# Refining a nanobody against a hemerythrin-like protein

The target, a hemerythrin-like domain-containing protein from Rhodospirillales: MPIHWRDAMSVGNEMIDEDHKKLFLLVNLYEGAIAKHNLFELKVAFQGLMEYTAQHFEREEKLQSAICMPGASGHRQEHRELVSRLENFNRTLNDASQPRISIEVASKFLHDWIVSHVLKSDMKMRPLLTGTPR

The starting nanobody: QVQLQESGGGLVQAGGSLRLSCAASGSIIEKYGSGWYRQAPGKQRELVAAINTLGIKYYANSVKGRFTISRDNAANTVYLQMNSLKPEDTAVYYCNVHPPGSSENEDSYWGQGTQVTVSS

Computed backbone of the complex, before any changes:
Amino acid sequence: MPIHWRDAMSVGNEMIDEDHKKLFLLVNLYEGAIAKHNLFELKVAFQGLMEYTAQHFEREEKLQSAICMPGASGHRQEHRELVSRLENFNRTLNDASQPRISIEVASKFLHDWIVSHVLKSDMKMRPLLTGTPR
Amino acid sequence: QVQLQESGGGLVQAGGSLRLSCAASGSIIEKYGSGWYRQAPGKQRELVAAINTLGIKYYANSVKGRFTISRDNAANTVYLQMNSLKPEDTAVYYCNVHPPGSSENEDSYWGQGTQVTVSS
Repeated sequence: MPIHWRDAMSVGNEMIDEDHKKLFLLVNLYEGAIAKHNLFELKVAFQGLMEYTAQHFEREEKLQSAICMPGASGHRQEHRELVSRLENFNRTLNDASQPRISIEVASKFLHDWIVSHVLKSDMKMRPLLTGTPR
Repeated sequence: QVQLQESGGGLVQAGGSLRLSCAASGSIIEKYGSGWYRQAPGKQRELVAAINTLGIKYYANSVKGRFTISRDNAANTVYLQMNSLKPEDTAVYYCNVHPPGSSENEDSYWGQGTQVTVSS
């Protein structure tokens, strides 16, 4: 199921919010390529998602350092783990020696991947970025 | 009935540049995913660069930073700009297009190929 941006998802930073919007687009594109079983589209979508994810994480880590965000070191480790999880998922998806992953399983993984970090972890920055009380 | 015509191949010294073109019959480049494949002697054909209908690009690791895929929808043409060429880039380069959402075995079209030779 496609993920759609809503204003309630804003962390109060335009750069990060735009990154999140593009990540949703790229996740939806990758999910669609999985559903169609098209290897050309899978390669394009996965590389686009991985590259943008790395760029987004770099921008976010720099922002967290600049605002002295508590827990920034643990957040960087979480980013490395998220990258590894996506890489492993794609490797499993393309492993012909295993049963094909259903679109329902893939959608749940991708939704959990993007919601659990991008929206939940990143929302912790909102009080520091907007001046809104915790 | 899509016809693809590659051009721009040839012999170039290492470190040089070439620009490959793939002109398609009909107005299909805007609506189709496009890619460049290459095949060196004794090796399997590999996808080198691709651009989908949304403009998202793929590059093989061996060419990242040196090759650029682009398209011109008005000219119905896909390009591969190849910079900093190496002898390892020597191969026949093939243009390929396919409609989005098709199975990988249907409605795909291939050019006849253009030779690129990079001398040391």

The site spans the target's Leu25 to Glu51 and is mostly helical, with a loop at His37 and Asn38. Initially the binder's Leu47, Ala50 and His98 surround target Phe40, while its Asn52, Ile56 and Tyr58 cover target Val44. Numbering is sequential along each chain and follows no antibody scheme.

All structures and effects here are computed predictions, and real binding may differ. Each mutant is built on and compared with the incumbent, the best design so far.

## 1. G35P

Does G35P impair predicted binding? Yes, severely. The binder's Gly35, in CDR1, grazes target Phe40, and with proline no reliable complex emerges. Proline restricts the backbone and removes its amide hydrogen, which may distort this region.

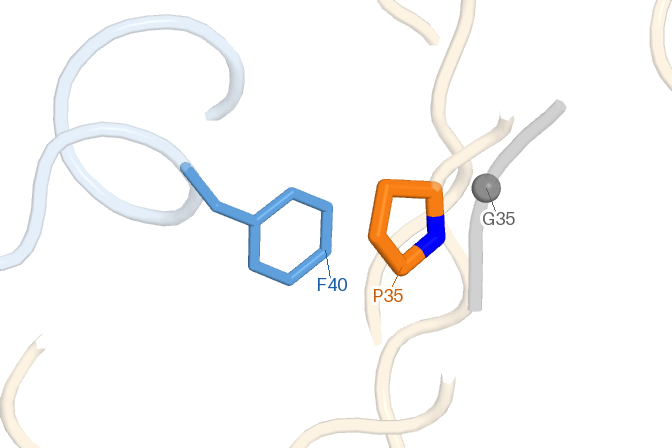
G35P near target Phe40, with the old side chain gray, the new one orange and target residues blue. Only one of the repeated predictions is pictured each time, with dashes for its possible hydrogen bonds; the text goes by what most predictions agree on, which may be fewer bonds.

## 2. G101F

Is G101F expected to make the nanobody bind better? No, much worse. Gly101 in the binder's CDR3 only brushes target Lys36, and the mutant finds no convincing placement. The loop may need glycine's flexibility or lack room for a ring.

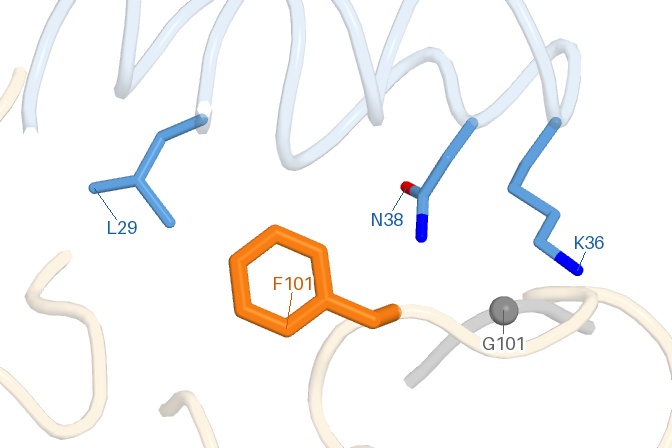
G101F with target Leu29, Lys36 and Asn38.

## 3. Y58I

Does the Y58I mutant gain or lose predicted affinity? It loses a great deal. The binder's Tyr58, in CDR2, lies against target Lys43, Val44 and Gln47. Isoleucine leaves the binding mode uncertain, perhaps because a branched chain cannot cover that surface as a flat ring does.

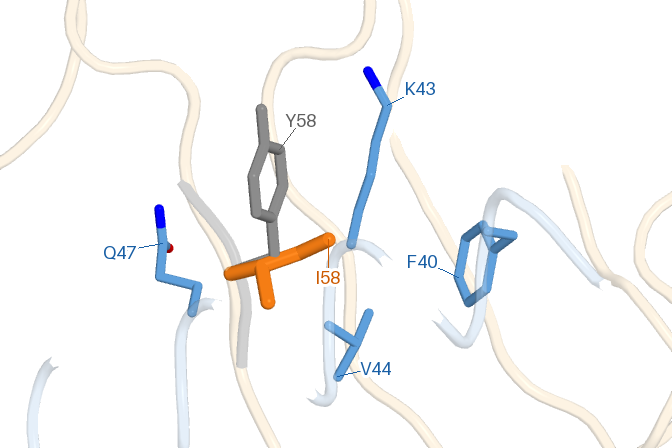
Y58I, overlaid on the earlier design's pose, with target Lys43, Val44 and Gln47.

## 4. I56Q

Does I56Q hurt binding in the model? Yes, badly. Ile56 in the binder's CDR2 makes hydrophobic contact with target Val44, and the glutamine mutant does not dock reliably. A polar amide probably suits this greasy spot poorly.

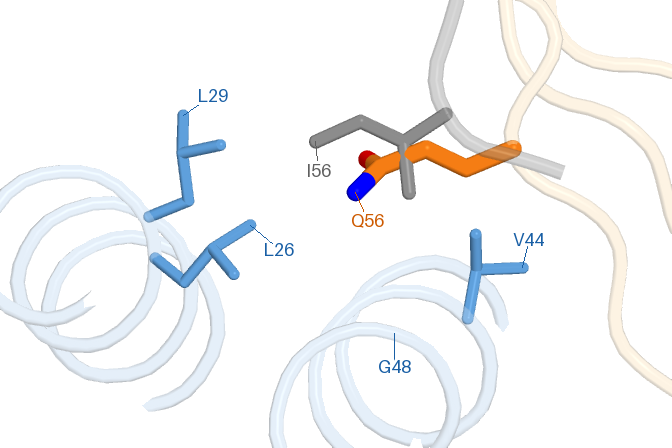
I56Q with target Leu26, Leu29, Val44 and Gly48.

## 5. E104S

Does E104S impair predicted binding? No, it stays about level, and the incumbent is retained. Glu104 in the binder's CDR3 rests against target Leu39 and hydrogen-bonds to its backbone. Serine makes no lasting contact, so those interactions appear dispensable.

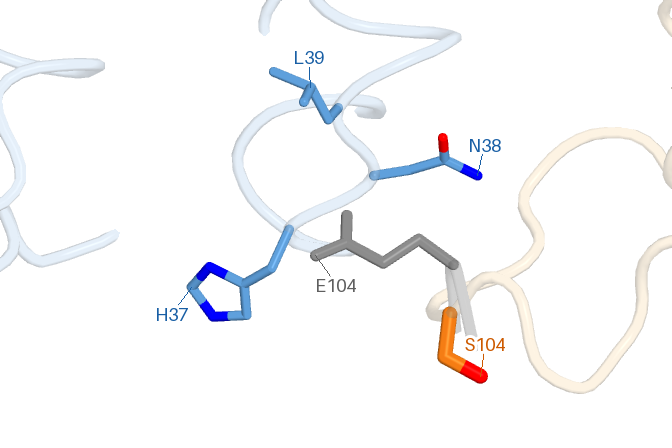
E104S with target His37, Asn38 and Leu39.

## 6. I56T

Does I56T make the modelled binding stronger? No, far weaker. Threonine keeps the branching of the binder's Ile56 but is smaller and more polar, and the model cannot settle on a complex. Together with I56Q, this suggests that target Val44 needs a hydrophobic partner here.

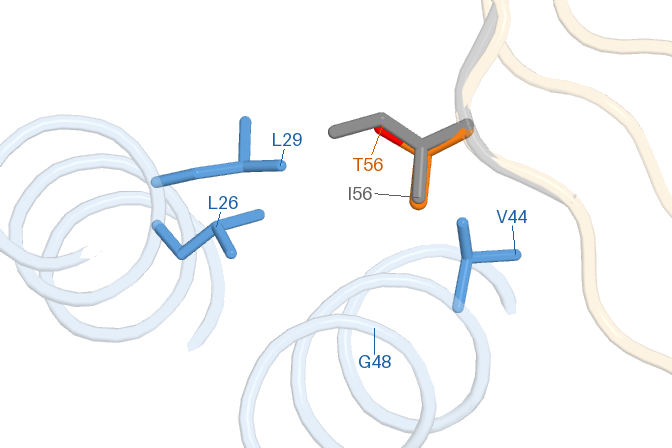
I56T, overlaid on the earlier design's pose, with target Leu26, Leu29, Val44 and Gly48.

## 7. L54Y

Does the L54Y mutant gain or lose predicted affinity? It gains, and becomes the incumbent. The binder's Leu54, in CDR2, scarcely reaches target Leu29, whereas tyrosine packs against both Leu25 and Leu29. The larger side chain plausibly buries more of this hydrophobic patch.

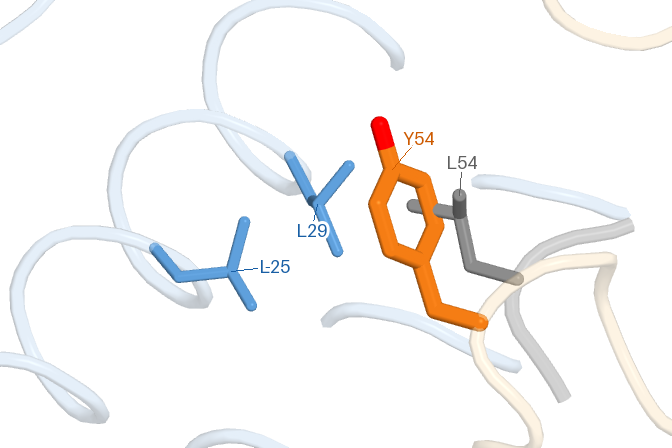
L54Y with target Leu25 and Leu29.

## 8. H98Q+E104D

Is H98Q+E104D expected to hurt binding? No, it helps, and both CDR3 replacements are carried forward. The binder's Gln98 sits against target Phe40, as histidine did. Its Glu104 only skims target Lys36 and His37 in the incumbent, and aspartate similarly skims His37 and Asn38.

The new packing is in the binder's framework, where Tyr37 meets target Phe40 and Leu47 meets target Lys43. The nanobody may seat more snugly, but neither replacement can be credited separately.

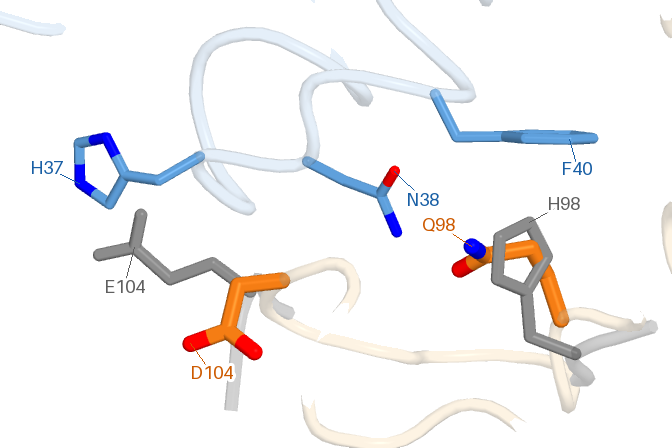
H98Q+E104D with target His37, Asn38 and Phe40.

## 9. G35I+S103V

Does G35I+S103V impair predicted binding? Yes, greatly, leaving no dependable arrangement. In the incumbent, the binder's Gly35 lightly touches target Phe40, and its Ser103 in CDR3 skirts target Lys36, His37 and Asn38. Isoleucine could crowd Phe40, or valine could suit those polar neighbours poorly; the pair does not reveal which.

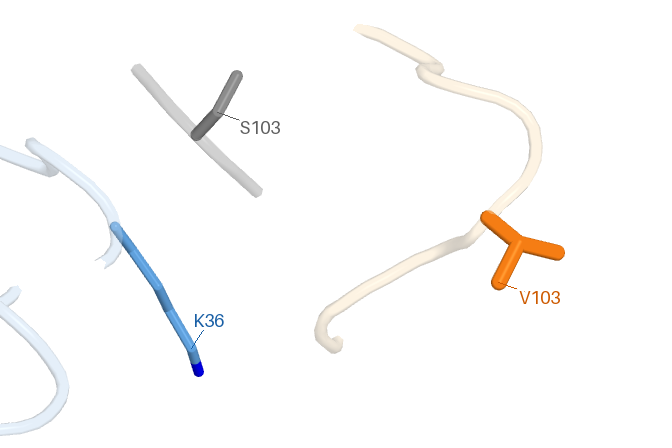
S103V, overlaid on the earlier design's pose, with target Lys36.

## 10. G33Y+Y58G

Is G33Y+Y58G predicted to make the nanobody bind better? No, much worse, with no trustworthy docking. The binder gains a bulky ring at CDR1 position 33, where glycine grazed target Phe40, and loses the ring covering target Lys43, Val44 and Gln47. Given Y58I, that loss might be enough, so tyrosine at 33 cannot be judged.

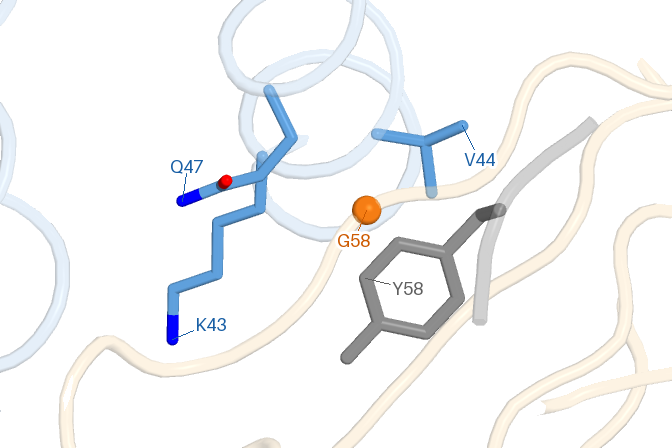
Y58G with target Lys43, Val44 and Gln47.

## 11. A50I+Q98Y

Does the A50I+Q98Y mutant gain or lose predicted affinity? It loses heavily. The binder's Ala50 in CDR2 and Gln98 in CDR3 both press against target Phe40, and with both enlarged the model finds no credible fit. Overfilling the space around Phe40 is a likely cause, though either replacement could be responsible.

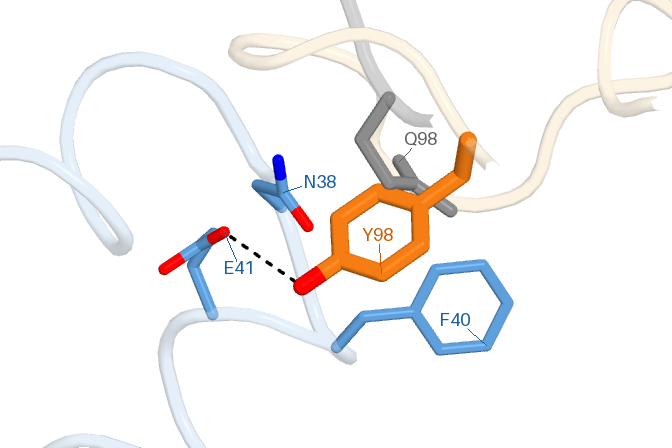
Q98Y with target Asn38, Phe40 and Glu41.

## 12. Y58S

Does Y58S hurt modelled binding? Yes, sharply, and the placement becomes uncertain. Serine gives the binder a hydroxyl but no ring to lay across target Lys43, Val44 and Gln47. A hydroxyl on so short a side chain seems unable to stand in for tyrosine.

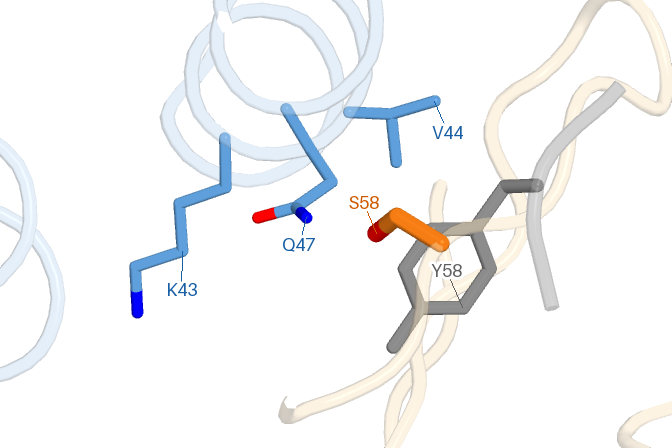
Y58S with target Lys43, Val44 and Gln47.

## 13. Y58F

Does Y58F impair predicted binding? Yes, though less drastically than the other replacements here. Phenylalanine preserves the packing with target Lys43, Val44 and Gln47, and the binder's Asn52 gains a hydrogen bond to target Glu41. However, framework Tyr37 and Leu47 lose their contacts with target Phe40 and Lys43, respectively. The ring appears to do most of the work, while tyrosine's hydroxyl may help set the binder's position.

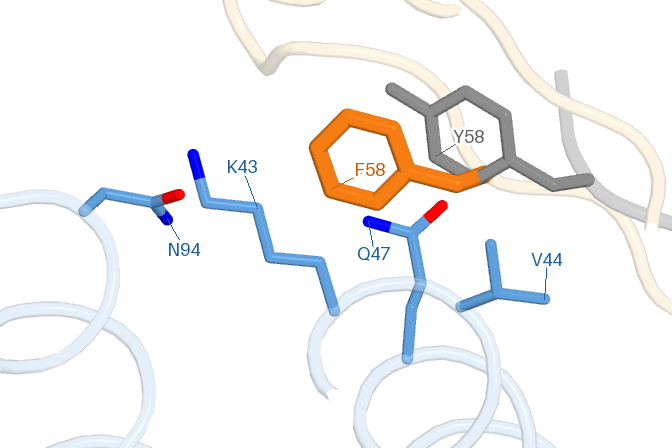
Y58F with target Lys43, Val44, Gln47 and Asn94.

## 14. N52V

Is N52V expected to strengthen binding? No, it weakens it greatly. The binder's Asn52, in CDR2, contacts target Val44. Valine keeps that contact and adds Phe40, and the binder's Gly101 backbone gains a hydrogen bond to target Glu41. Yet binder Leu47 lets go of target Lys43, and Tyr54 of target Leu29. Valine may shift the binder, although these contacts do not fully explain so large a drop.

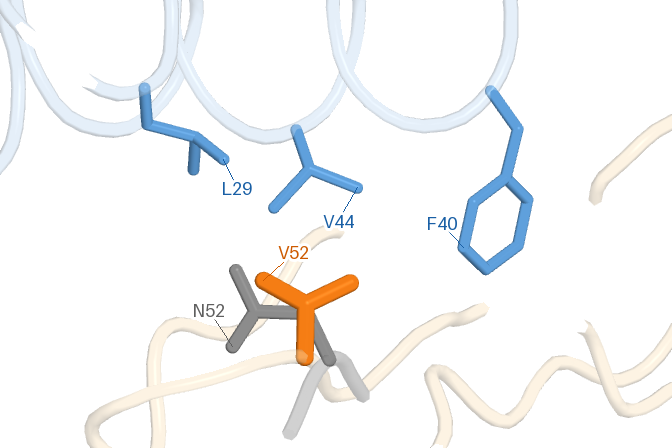
N52V with target Leu29, Phe40 and Val44.

## 15. Y59E+D104Q

Does the Y59E+D104Q mutant gain or lose predicted affinity? It loses. The binder's Tyr59, in CDR2, hydrogen-bonds through its backbone to target Gln47, which glutamate only brushes. Binder position 104 stays peripheral, trading light contact with target His37 and Asn38 for His37 and Leu39. The lost bond is a plausible cause, but the replacements are not tested apart.

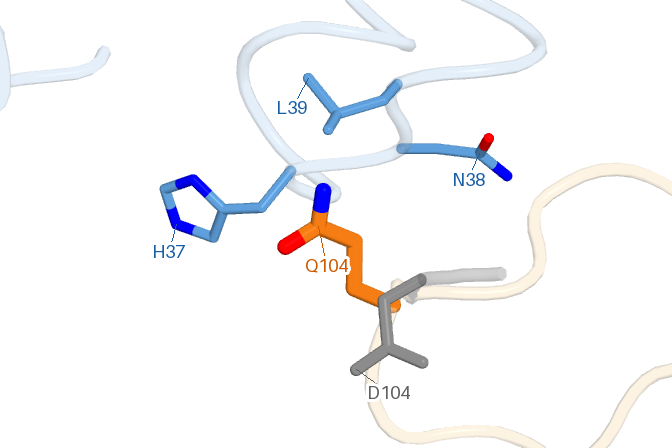
D104Q with target His37, Asn38 and Leu39.

## 16. I51V

Does I51V hurt predicted binding? No, it is essentially unchanged, and the incumbent stays. Ile51 in the binder's CDR2 has only a glancing contact with target Phe40, and valine has no steady one. This side chain seems to add little at the interface.

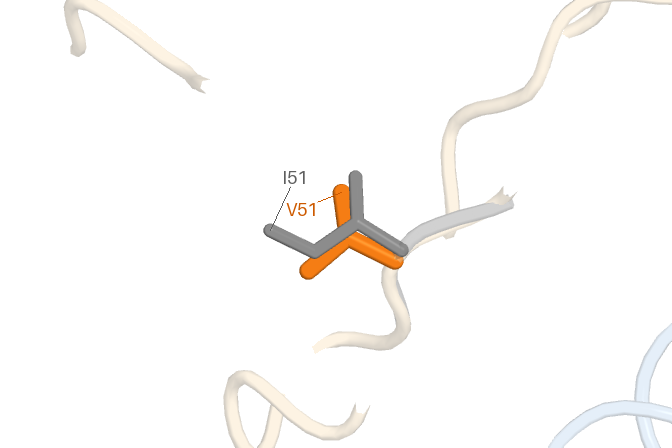
I51V, with no target residue close enough to draw.

## 17. G33N

Does G33N impair predicted binding? No, it improves it, giving a new incumbent. Where the binder's Gly33 merely grazed target Phe40, asparagine packs against the ring and hydrogen-bonds to target Glu41. The binder's Gly101 backbone also bonds to Glu41. A compact amide seems well suited to a spot where an aromatic ring adjoins a carboxylate.

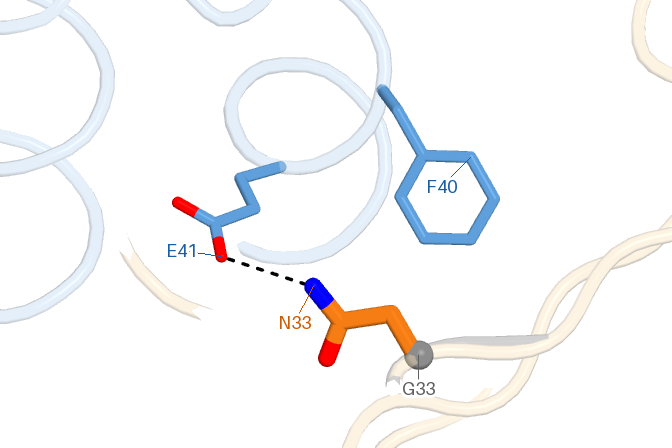
G33N with target Phe40 and Glu41.

## 18. G35P

Does G35P make the current incumbent bind better in the model? No, far worse. This time the binder's Pro35 does pack against target Phe40, more fully than glycine. That contact does not explain the loss, and backbone strain remains a possible cause in both proline mutants.

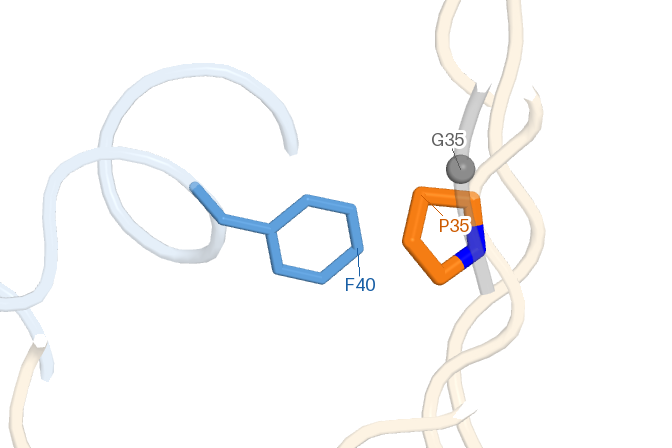
G35P with target Phe40.

## What this target wants

The best design is mutant 17, carrying G33N+L54Y+H98Q+E104D: QVQLQESGGGLVQAGGSLRLSCAASGSIIEKYNSGWYRQAPGKQRELVAAINTYGIKYYANSVKGRFTISRDNAANTVYLQMNSLKPEDTAVYYCNVQPPGSSDNEDSYWGQGTQVTVSS

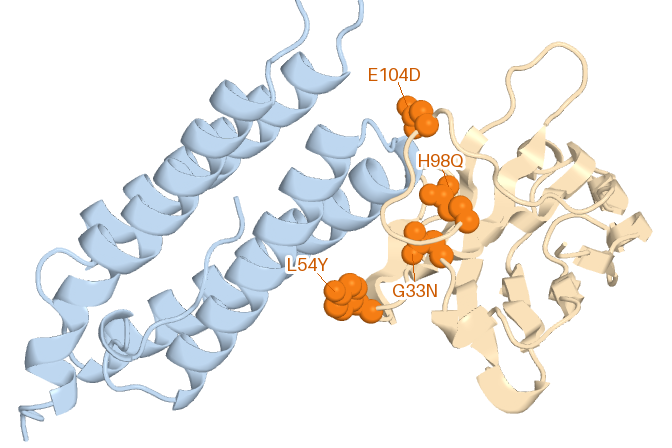
The final complex, with the target pale blue, the binder pale orange and side chains that differ from the start as orange spheres.

Its interface is confidently modelled, and its predicted binding is far better than the start's. The predictions favor a close fit around target Phe40, supplied by the binder's Asn33, Tyr37, Leu47, Ala50 and Gln98. Along the target's helices, they favor hydrophobic Ile56 against Leu26 and Val44, Asn52 beside Val44, a large aromatic Tyr54 over Leu25 and Leu29, and tyrosine at 58 across Lys43, Val44 and Gln47.

Polar contacts border this core. The binder's Asn33 and Gly101 backbone bond to target Glu41, its Tyr59 backbone bonds to target Gln47, and its Lys64 forms a salt bridge with target Glu51. In CDR3, Gln98 and Ser102 bond to target Asn38, while Asp104 bonds to the target backbone at His37 and Leu39, although position 104 tolerates serine in the starting design.

The predictions favor keeping glycine at binder positions 35 and 101, and avoiding polar residues at 56, valine at 52 and loss of the ring at 58. Extra bulk around target Phe40 also looks risky, though that evidence comes largely from paired replacements.